# Tuning a minibinder against an Arm DNA-binding domain

The site poses a problem of mixed chemistry: its strands carry lysines and arginines among aromatic side chains, next to leucines in a loop and a helix. A partner must cover the oily patches while satisfying nearby charges and backbone groups. The target is an Arm DNA-binding domain-containing protein from Gammaproteobacteria, and the binder is a 64-residue design with three helices.

Target sequence: MPRLAIPLSDLKCRTAKPRDRAYKLFDGGGMYLYVAPSGSKTWRLRYFKLNGKEGTLIIGKYPIVSLAVARTKRDEAKALLLDNLDPMEEKQKAKIAAQRASLLFETVA

Starting binder: HEEYFENDDDDPESRRDRAAFERARAVIIGFKNGTASFDELMRVYREFSRRMGPAQFMYLLRHL

Modelled complex:
Amino acid sequence: MPRLAIPLSDLKCRTAKPRDRAYKLFDGGGMYLYVAPSGSKTWRLRYFKLNGKEGTLIIGKYPIVSLAVARTKRDEAKALLLDNLDPMEEKQKAKIAAQRASLLFETVA
Amino acid sequence: HEEYFENDDDDPESRRDRAAFERARAVIIGFKNGTASFDELMRVYREFSRRMGPAQFMYLLRHL
């Protein structure tokens, strides 16, 4: 009930300062900005699986990935869930496929 | 604004999200097998969707 957070603003994301311990700034829908002690800021999406386990999708680093782009990628991940696809597994599959494609074409001169 | 310390799974908001998920999962299963009411389903829909969004609830509803 009291979970409903005020959505993030670009200002909040930009001005968030590192602390001695990592912390999260929640945007809603399971997405948050993870602020590491190093100052690294990473968009993450928490989601639940049918078997009761949870996943955490790494969307990308702020500010390279803006708040608006992060929200779009969150919505894409939710669409995968609705198709009964695991966003983490789909991201890993795409990464492996891209690596294989690179190896196959790397020696072409 | 909400903050969390060092571990994703161990902050109070993450524990509340987990609790909302477990209630929603149980009620969805019960609704599909006739042991939970539509009123109970709507209650967990509102509770869970407020935290995790309606798309994640629809995912559970469709595939559980």

Every structure and binding outcome here is computed, not measured. Each candidate adds binder mutations to the current lead, the best design so far, and is compared with it.

## 1. p.Gln56Asn

In binder helix 3, Gln56 hydrogen-bonds to the backbone of target Arg46 and Phe48 and rests against Tyr47 and Leu81. It seems from the prediction that the p.Gln56Asn variant binds far less strongly than the starting design. Asparagine keeps these contacts except the Arg46 bond, probably because its shorter side chain lacks the reach.

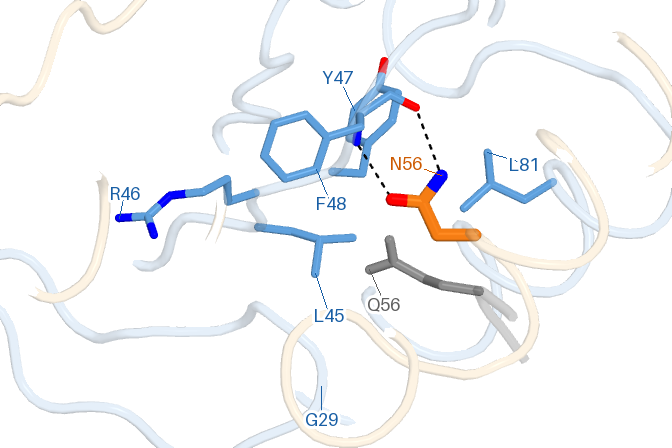
The p.Gln56Asn site near target Arg46, Tyr47, Phe48 and Leu81, with the old side chain gray, the new one orange and target residues blue. Each close-up shows one of several predicted models, with close polar atoms joined by dashes; only those that persist from model to model count as bonds in the text.

## 2. p.Glu13Asn and p.Gly53Ser

Glu13, in binder helix 1, pairs with target Arg3 and lies against Phe26, while binder loop residue Gly53 grazes target Gly29. This candidate is predicted to lose much of its affinity, and cannot be placed reliably on the target. Losing the salt bridge or the flexibility of glycine could each be responsible.

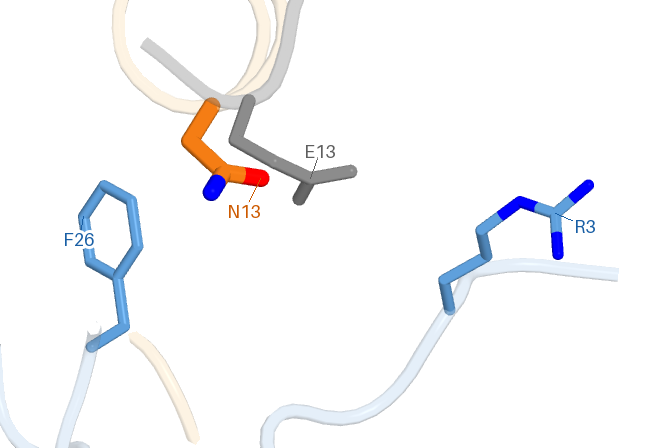
The p.Glu13Asn site with target Arg3 and Phe26.

## 3. p.Asp9Gln

Asp9, in the binder's N-terminal loop, sits near the like charge of target Glu54. Predicted binding after p.Asp9Gln is stronger, making this the current lead. Glutamine hydrogen-bonds to target Lys24, Tyr32 and Arg46 and touches Glu54. The longer, neutral amide probably helps by replacing repulsion with polar contacts.

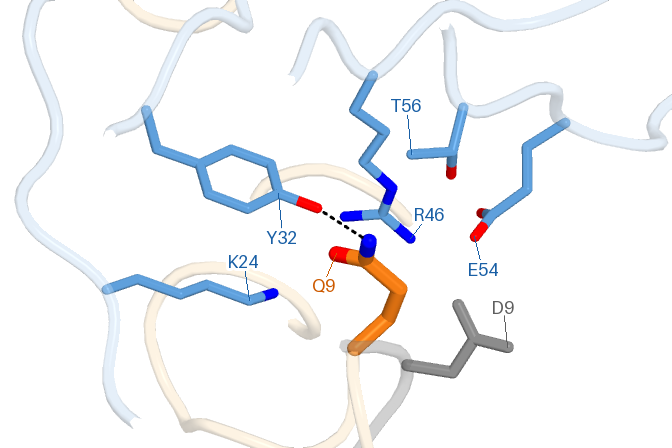
The p.Asp9Gln site with target Lys24, Tyr32, Arg46 and Glu54.

## 4. p.Arg18Gln and p.Arg50Val

Binder Arg18, in helix 1, lies against target Phe48, bonds to the Gly52 backbone and pairs with Glu54, though close to the positive Arg46. Binder Arg50, in helix 2, touches target Pro2. The affinity prediction for this pair is sharply down, with no dependable binding mode. The better-connected Arg18 is the likelier loss, but the mutations are not separated.

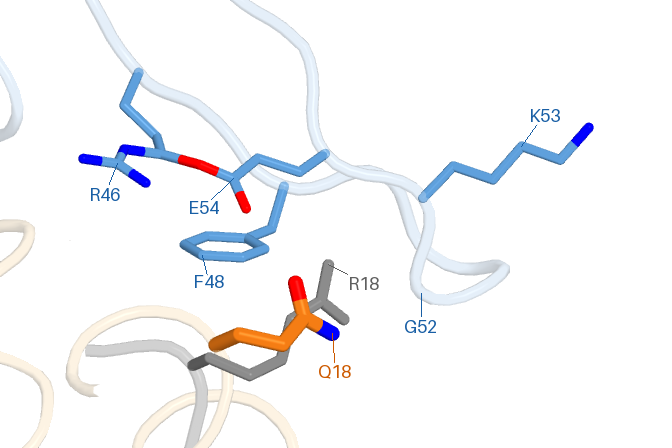
The p.Arg18Gln site with target Arg46, Phe48, Gly52 and Glu54.

## 5. p.Asp8Glu and p.Gln56Glu

Binder loop residue Asp8 bonds to target Lys24 and Tyr32 and pairs with Arg44. Binder Gln56 now bonds to the backbone of target Gly29, Arg46 and Phe48, beside Tyr47. The variant appears to bind more strongly in the model, and becomes the current lead.

The binder shifts, leaving Glu8 only brushing target Lys24. Glu56 keeps the Phe48 bond, lies against target Tyr47 and Leu81, and forms a salt bridge with Lys78. That bridge is a plausible source of the gain, although neither mutation is tested alone.

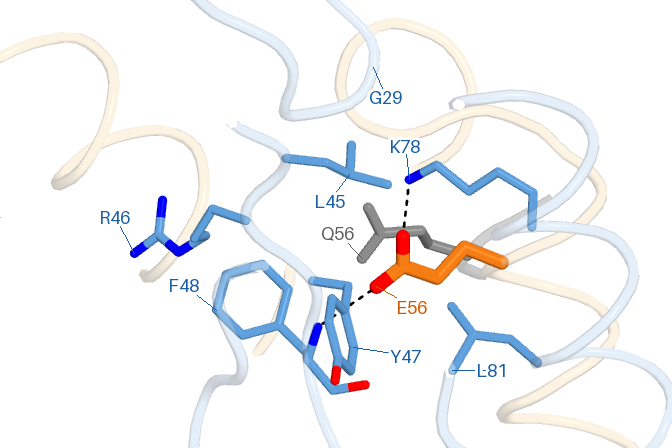
The p.Gln56Glu site with target Tyr47, Phe48, Lys78 and Leu81.

## 6. p.Tyr4Glu and p.His63Tyr

Binder loop residue Tyr4 has no lasting contact. His63, in binder helix 3, touches target Leu50 and Asn84 and bonds to the Leu82 backbone. This candidate gains predicted affinity and takes over as the current lead.

Tyr63 keeps those contacts and adds target Asp83, while Glu4 skims target Thr56 and Ile58. The larger ring may cover this edge better, though the credit cannot be divided.

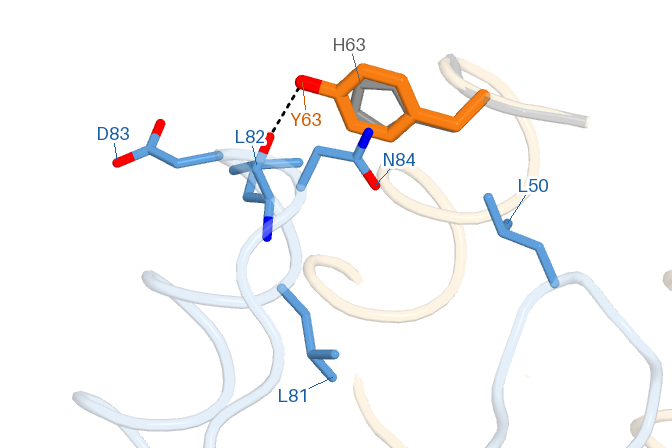
The p.His63Tyr site with target Leu50, Leu82, Asp83 and Asn84.

## 7. p.Phe48Leu and p.Met52His

In binder helix 2, Phe48 lightly touches the target's own Phe48. Binder Met52 nestles against target Gly29, Gly30 and Phe48, its backbone bonding to Lys78. Modelled binding after these mutations is much weaker.

Leu48 makes no stable contact, and His52 loses target Gly30. A rigid, polar ring may fit worse than flexible methionine, but losing the phenylalanine could also matter.

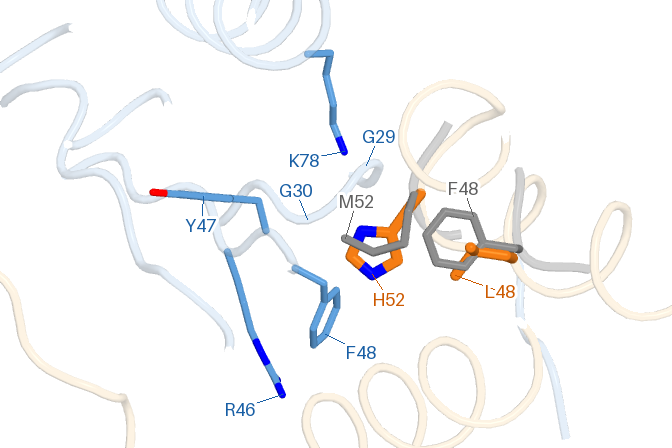
The p.Met52His and p.Phe48Leu sites with target Gly29, Gly30, Phe48 and Lys78.

## 8. p.Glu4Met

Binder Glu4 has only glancing contact with target Thr56 and Ile58. Computed affinity after p.Glu4Met is about level, and the current lead stays. Methionine finds no steady partner, which suggests that the glutamate contributes little.

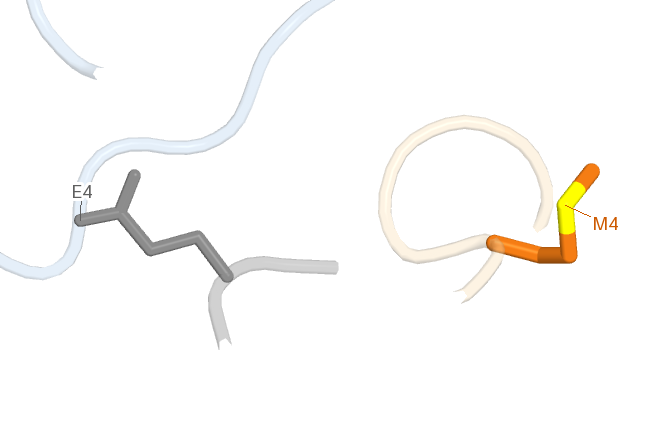
The p.Glu4Met site, with the old binder laid onto the new pose and no target residue close enough to draw.

## 9. p.Glu4Trp and p.Asp11Thr

Binder Glu4 is peripheral, near target Thr56 and Ile58, whereas Asp11 in the same loop pairs with target Lys24 and touches Phe26. It seems that this variant binds far less strongly in the prediction, and its placement is uncertain. Since position 4 accepts methionine, the missing Asp11 charge is suspect, but tryptophan's bulk cannot be excluded.

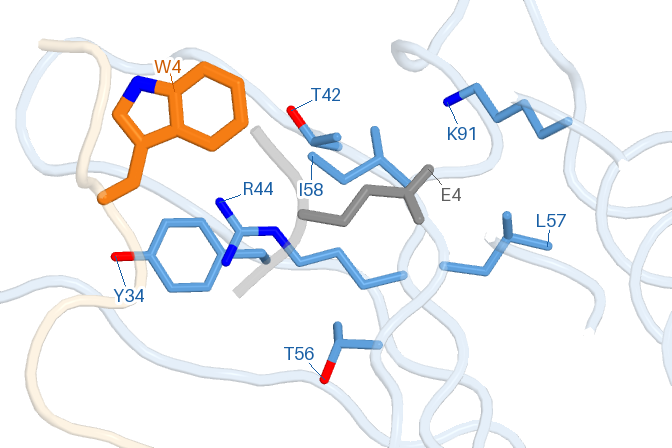
The p.Glu4Trp site, laid onto the earlier design's pose, near target Arg44, Thr56 and Ile58.

## 10. p.Arg50Val and p.Tyr63Phe

Binder Arg50 now rests on target Leu4, and binder Tyr63 contacts target Leu50, Asp83, Asn84 and the Leu82 backbone. The variant roughly keeps its predicted affinity, without displacing the current lead.

Val50 still meets target Leu4. Phe63 gives up the hydrogen bond and Asp83 but lies against target Leu50, Leu82 and Asn84. Nonpolar contact appears sufficient at both positions, which adds to the suspicion on Arg18 in candidate 4.

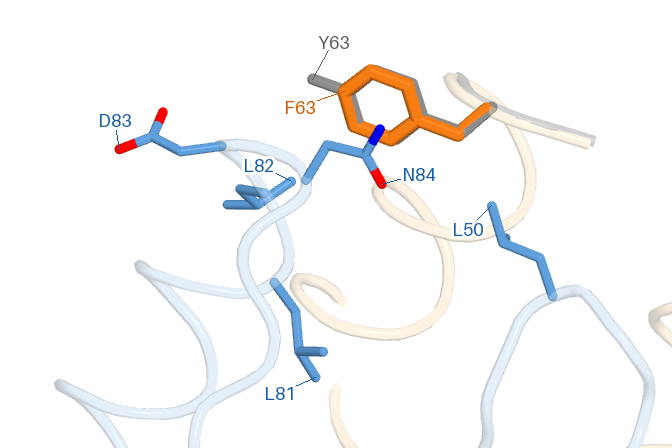
The p.Tyr63Phe site with target Leu50, Leu82, Asp83 and Asn84.

## 11. p.Arg25Asn

From binder helix 1, Arg25 hydrogen-bonds to the backbone of target Leu50. Binding after p.Arg25Asn is predicted to be far weaker, and no trustworthy arrangement of the complex emerges. Asparagine is probably too short to reach that loop, and it also lacks the positive charge.

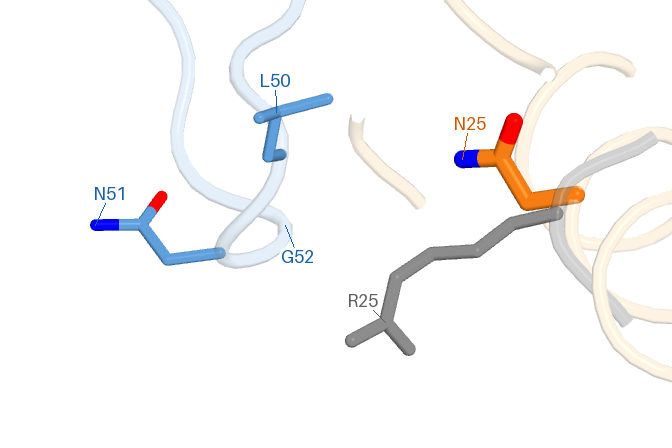
The p.Arg25Asn site, laid onto the earlier design's pose, with target Leu50, Asn51 and Gly52.

## 12. p.Glu4Gln and p.Arg51Gln

Binder Glu4 grazes target Thr56 and Ile58. Arg51, in binder helix 2, bonds to the target Arg3 backbone, leans on Leu4 and makes a backbone-to-backbone bond with Gly29. Predicted affinity for this candidate falls steeply.

Gln4 brushes target Arg44, and Gln51 keeps Leu4 and Gly29 but loses Arg3. Binder Glu8 and Ser14 also lose backbone bonds. Arginine's reach may help seat the binder, though this pair cannot establish that.

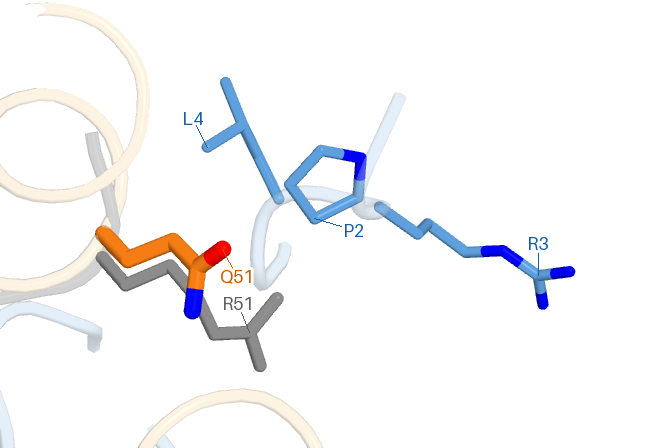
The p.Arg51Gln site with target Pro2, Arg3 and Leu4.

## 13. p.Arg51Gln and p.Leu60Asn

Binder Arg51 engages target Arg3, Leu4 and Gly29, while Leu60, in binder helix 3, just reaches target Leu50. The variant appears to bind far less strongly in the model, with no well-defined position on the target. The recurrence of p.Arg51Gln implicates it, although a polar residue at 60 might also disturb the binder's fold.

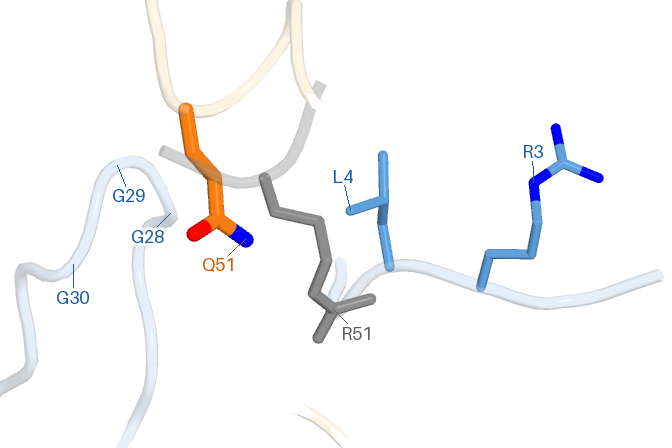
The p.Arg51Gln site, laid onto the earlier design's pose, with target Arg3, Leu4 and Gly29.

## 14. p.Glu56Ala

Binder Glu56 links target Tyr47, Leu81, the Phe48 backbone and Lys78. The p.Glu56Ala variant suffers a large predicted loss of affinity. Alanine holds no steady contact, and binder residues 51 and 52 lose their grip on target Gly29. Together with the asparagine result, this suggests that the position needs a long polar side chain.

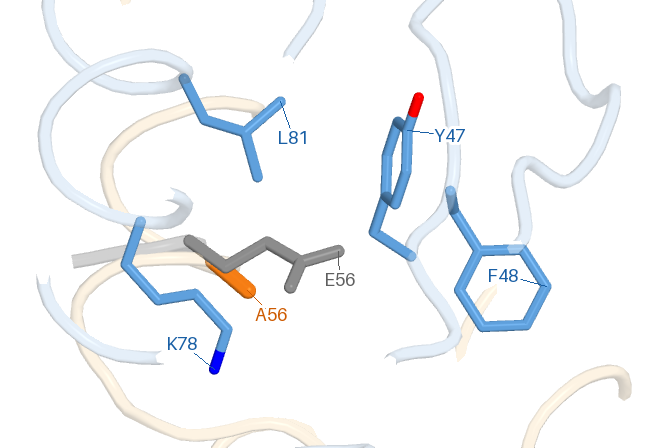
The p.Glu56Ala site with target Tyr47, Phe48, Lys78 and Leu81.

## 15. p.Ala55Asp

Ala55, in binder helix 3, makes slight contact with target Lys78 and Leu82. Computed binding after p.Ala55Asp is much weaker, and the docking is unreliable. Despite the nearby lysine, a carboxylate may be poorly accommodated beside the leucine and the binder's own Glu56.

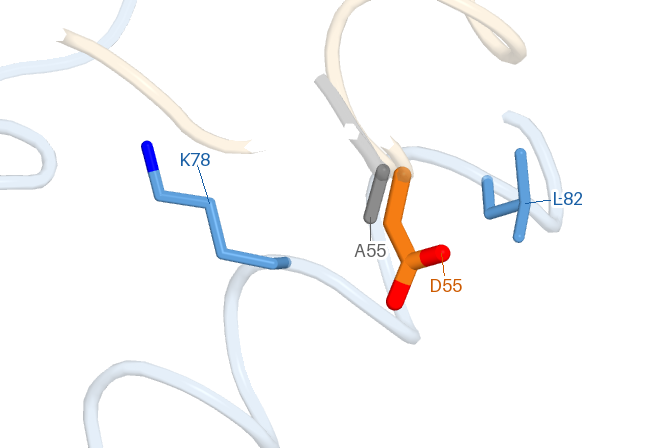
The p.Ala55Asp site, laid onto the earlier design's pose, with target Lys78 and Leu82.

## 16. p.Glu6Lys and p.Ser14Gln

Binder loop residue Glu6 has no regular partner. Ser14, in binder helix 1, hydrogen-bonds to target Lys24 and, through its backbone, to Arg46. The affinity prediction for the pair is down.

Lys6 approaches the like-charged target Arg21. Gln14 keeps serine's bonds and adds contact with target Phe26, but binder Glu8 and Asp11 lose their links to Lys24. Repulsion, crowding or both may outweigh the extra contact.

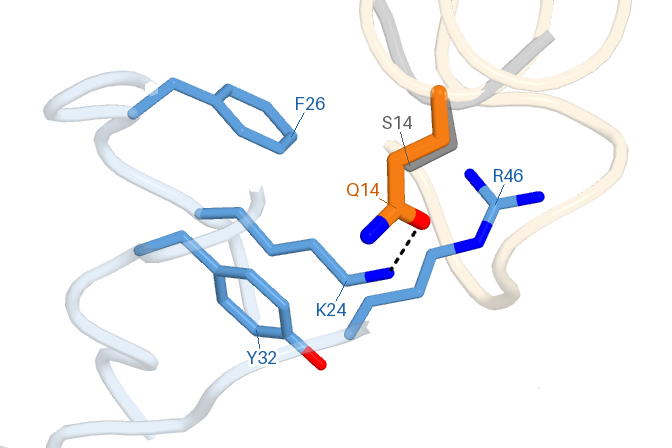
The p.Ser14Gln site with target Lys24, Phe26 and Arg46.

## 17. p.Arg51Phe

Binder Arg51 lies along target Leu4, bonding to the backbone of Arg3 and Gly29. It seems from the model that the p.Arg51Phe variant binds far less strongly than the current lead, and its position is unresolved. This single mutation strengthens the case for arginine, since a phenyl ring cannot replace its side-chain hydrogen bond.

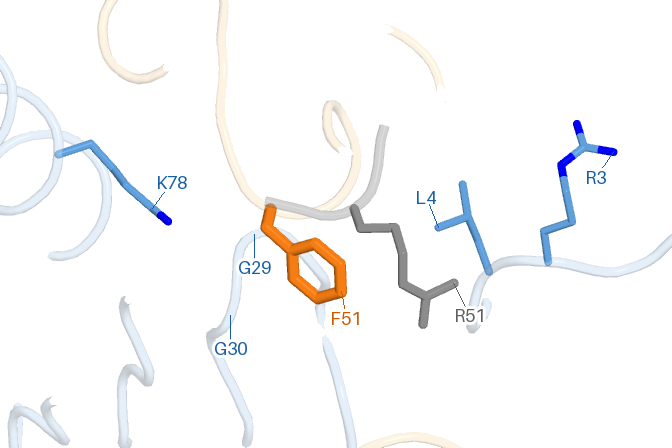
The p.Arg51Phe site, laid onto the earlier design's pose, with target Arg3, Leu4 and Gly29.

## What the target wants

The best design is candidate 6, carrying p.Tyr4Glu, p.Asp8Glu, p.Asp9Gln, p.Gln56Glu and p.His63Tyr. It is predicted to bind far better than the start, with a confidently modelled interface.

Final binder: HEEEFENEQDDPESRRDRAAFERARAVIIGFKNGTASFDELMRVYREFSRRMGPAEFMYLLRYL

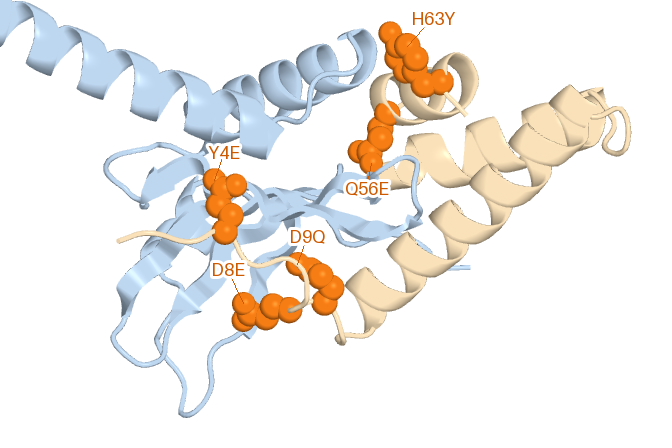
The final complex, with the target pale blue, the binder pale orange and side chains that differ from the start as orange spheres.

The predictions favor long polar side chains that reach the target's backbone: binder Glu56 to target Phe48, with a salt bridge to Lys78, binder Arg25 to target Leu50, and binder Arg51 to target Arg3. They also favor neutral glutamine over aspartate at binder position 9, near target Glu54.

Evidence from paired mutations is less certain, but supports keeping binder Asp11 and Ser14 at target Lys24, binder Arg18 at target Glu54, and binder Met52 against target Phe48. Tyrosine or phenylalanine suits binder position 63, beside target Leu50, and positions 4 and 50 allow some variety.

The changes to avoid are shortening binder residue 25 or 56, replacing binder Arg51 with an aromatic ring or probably glutamine, and putting aspartate in place of binder Ala55.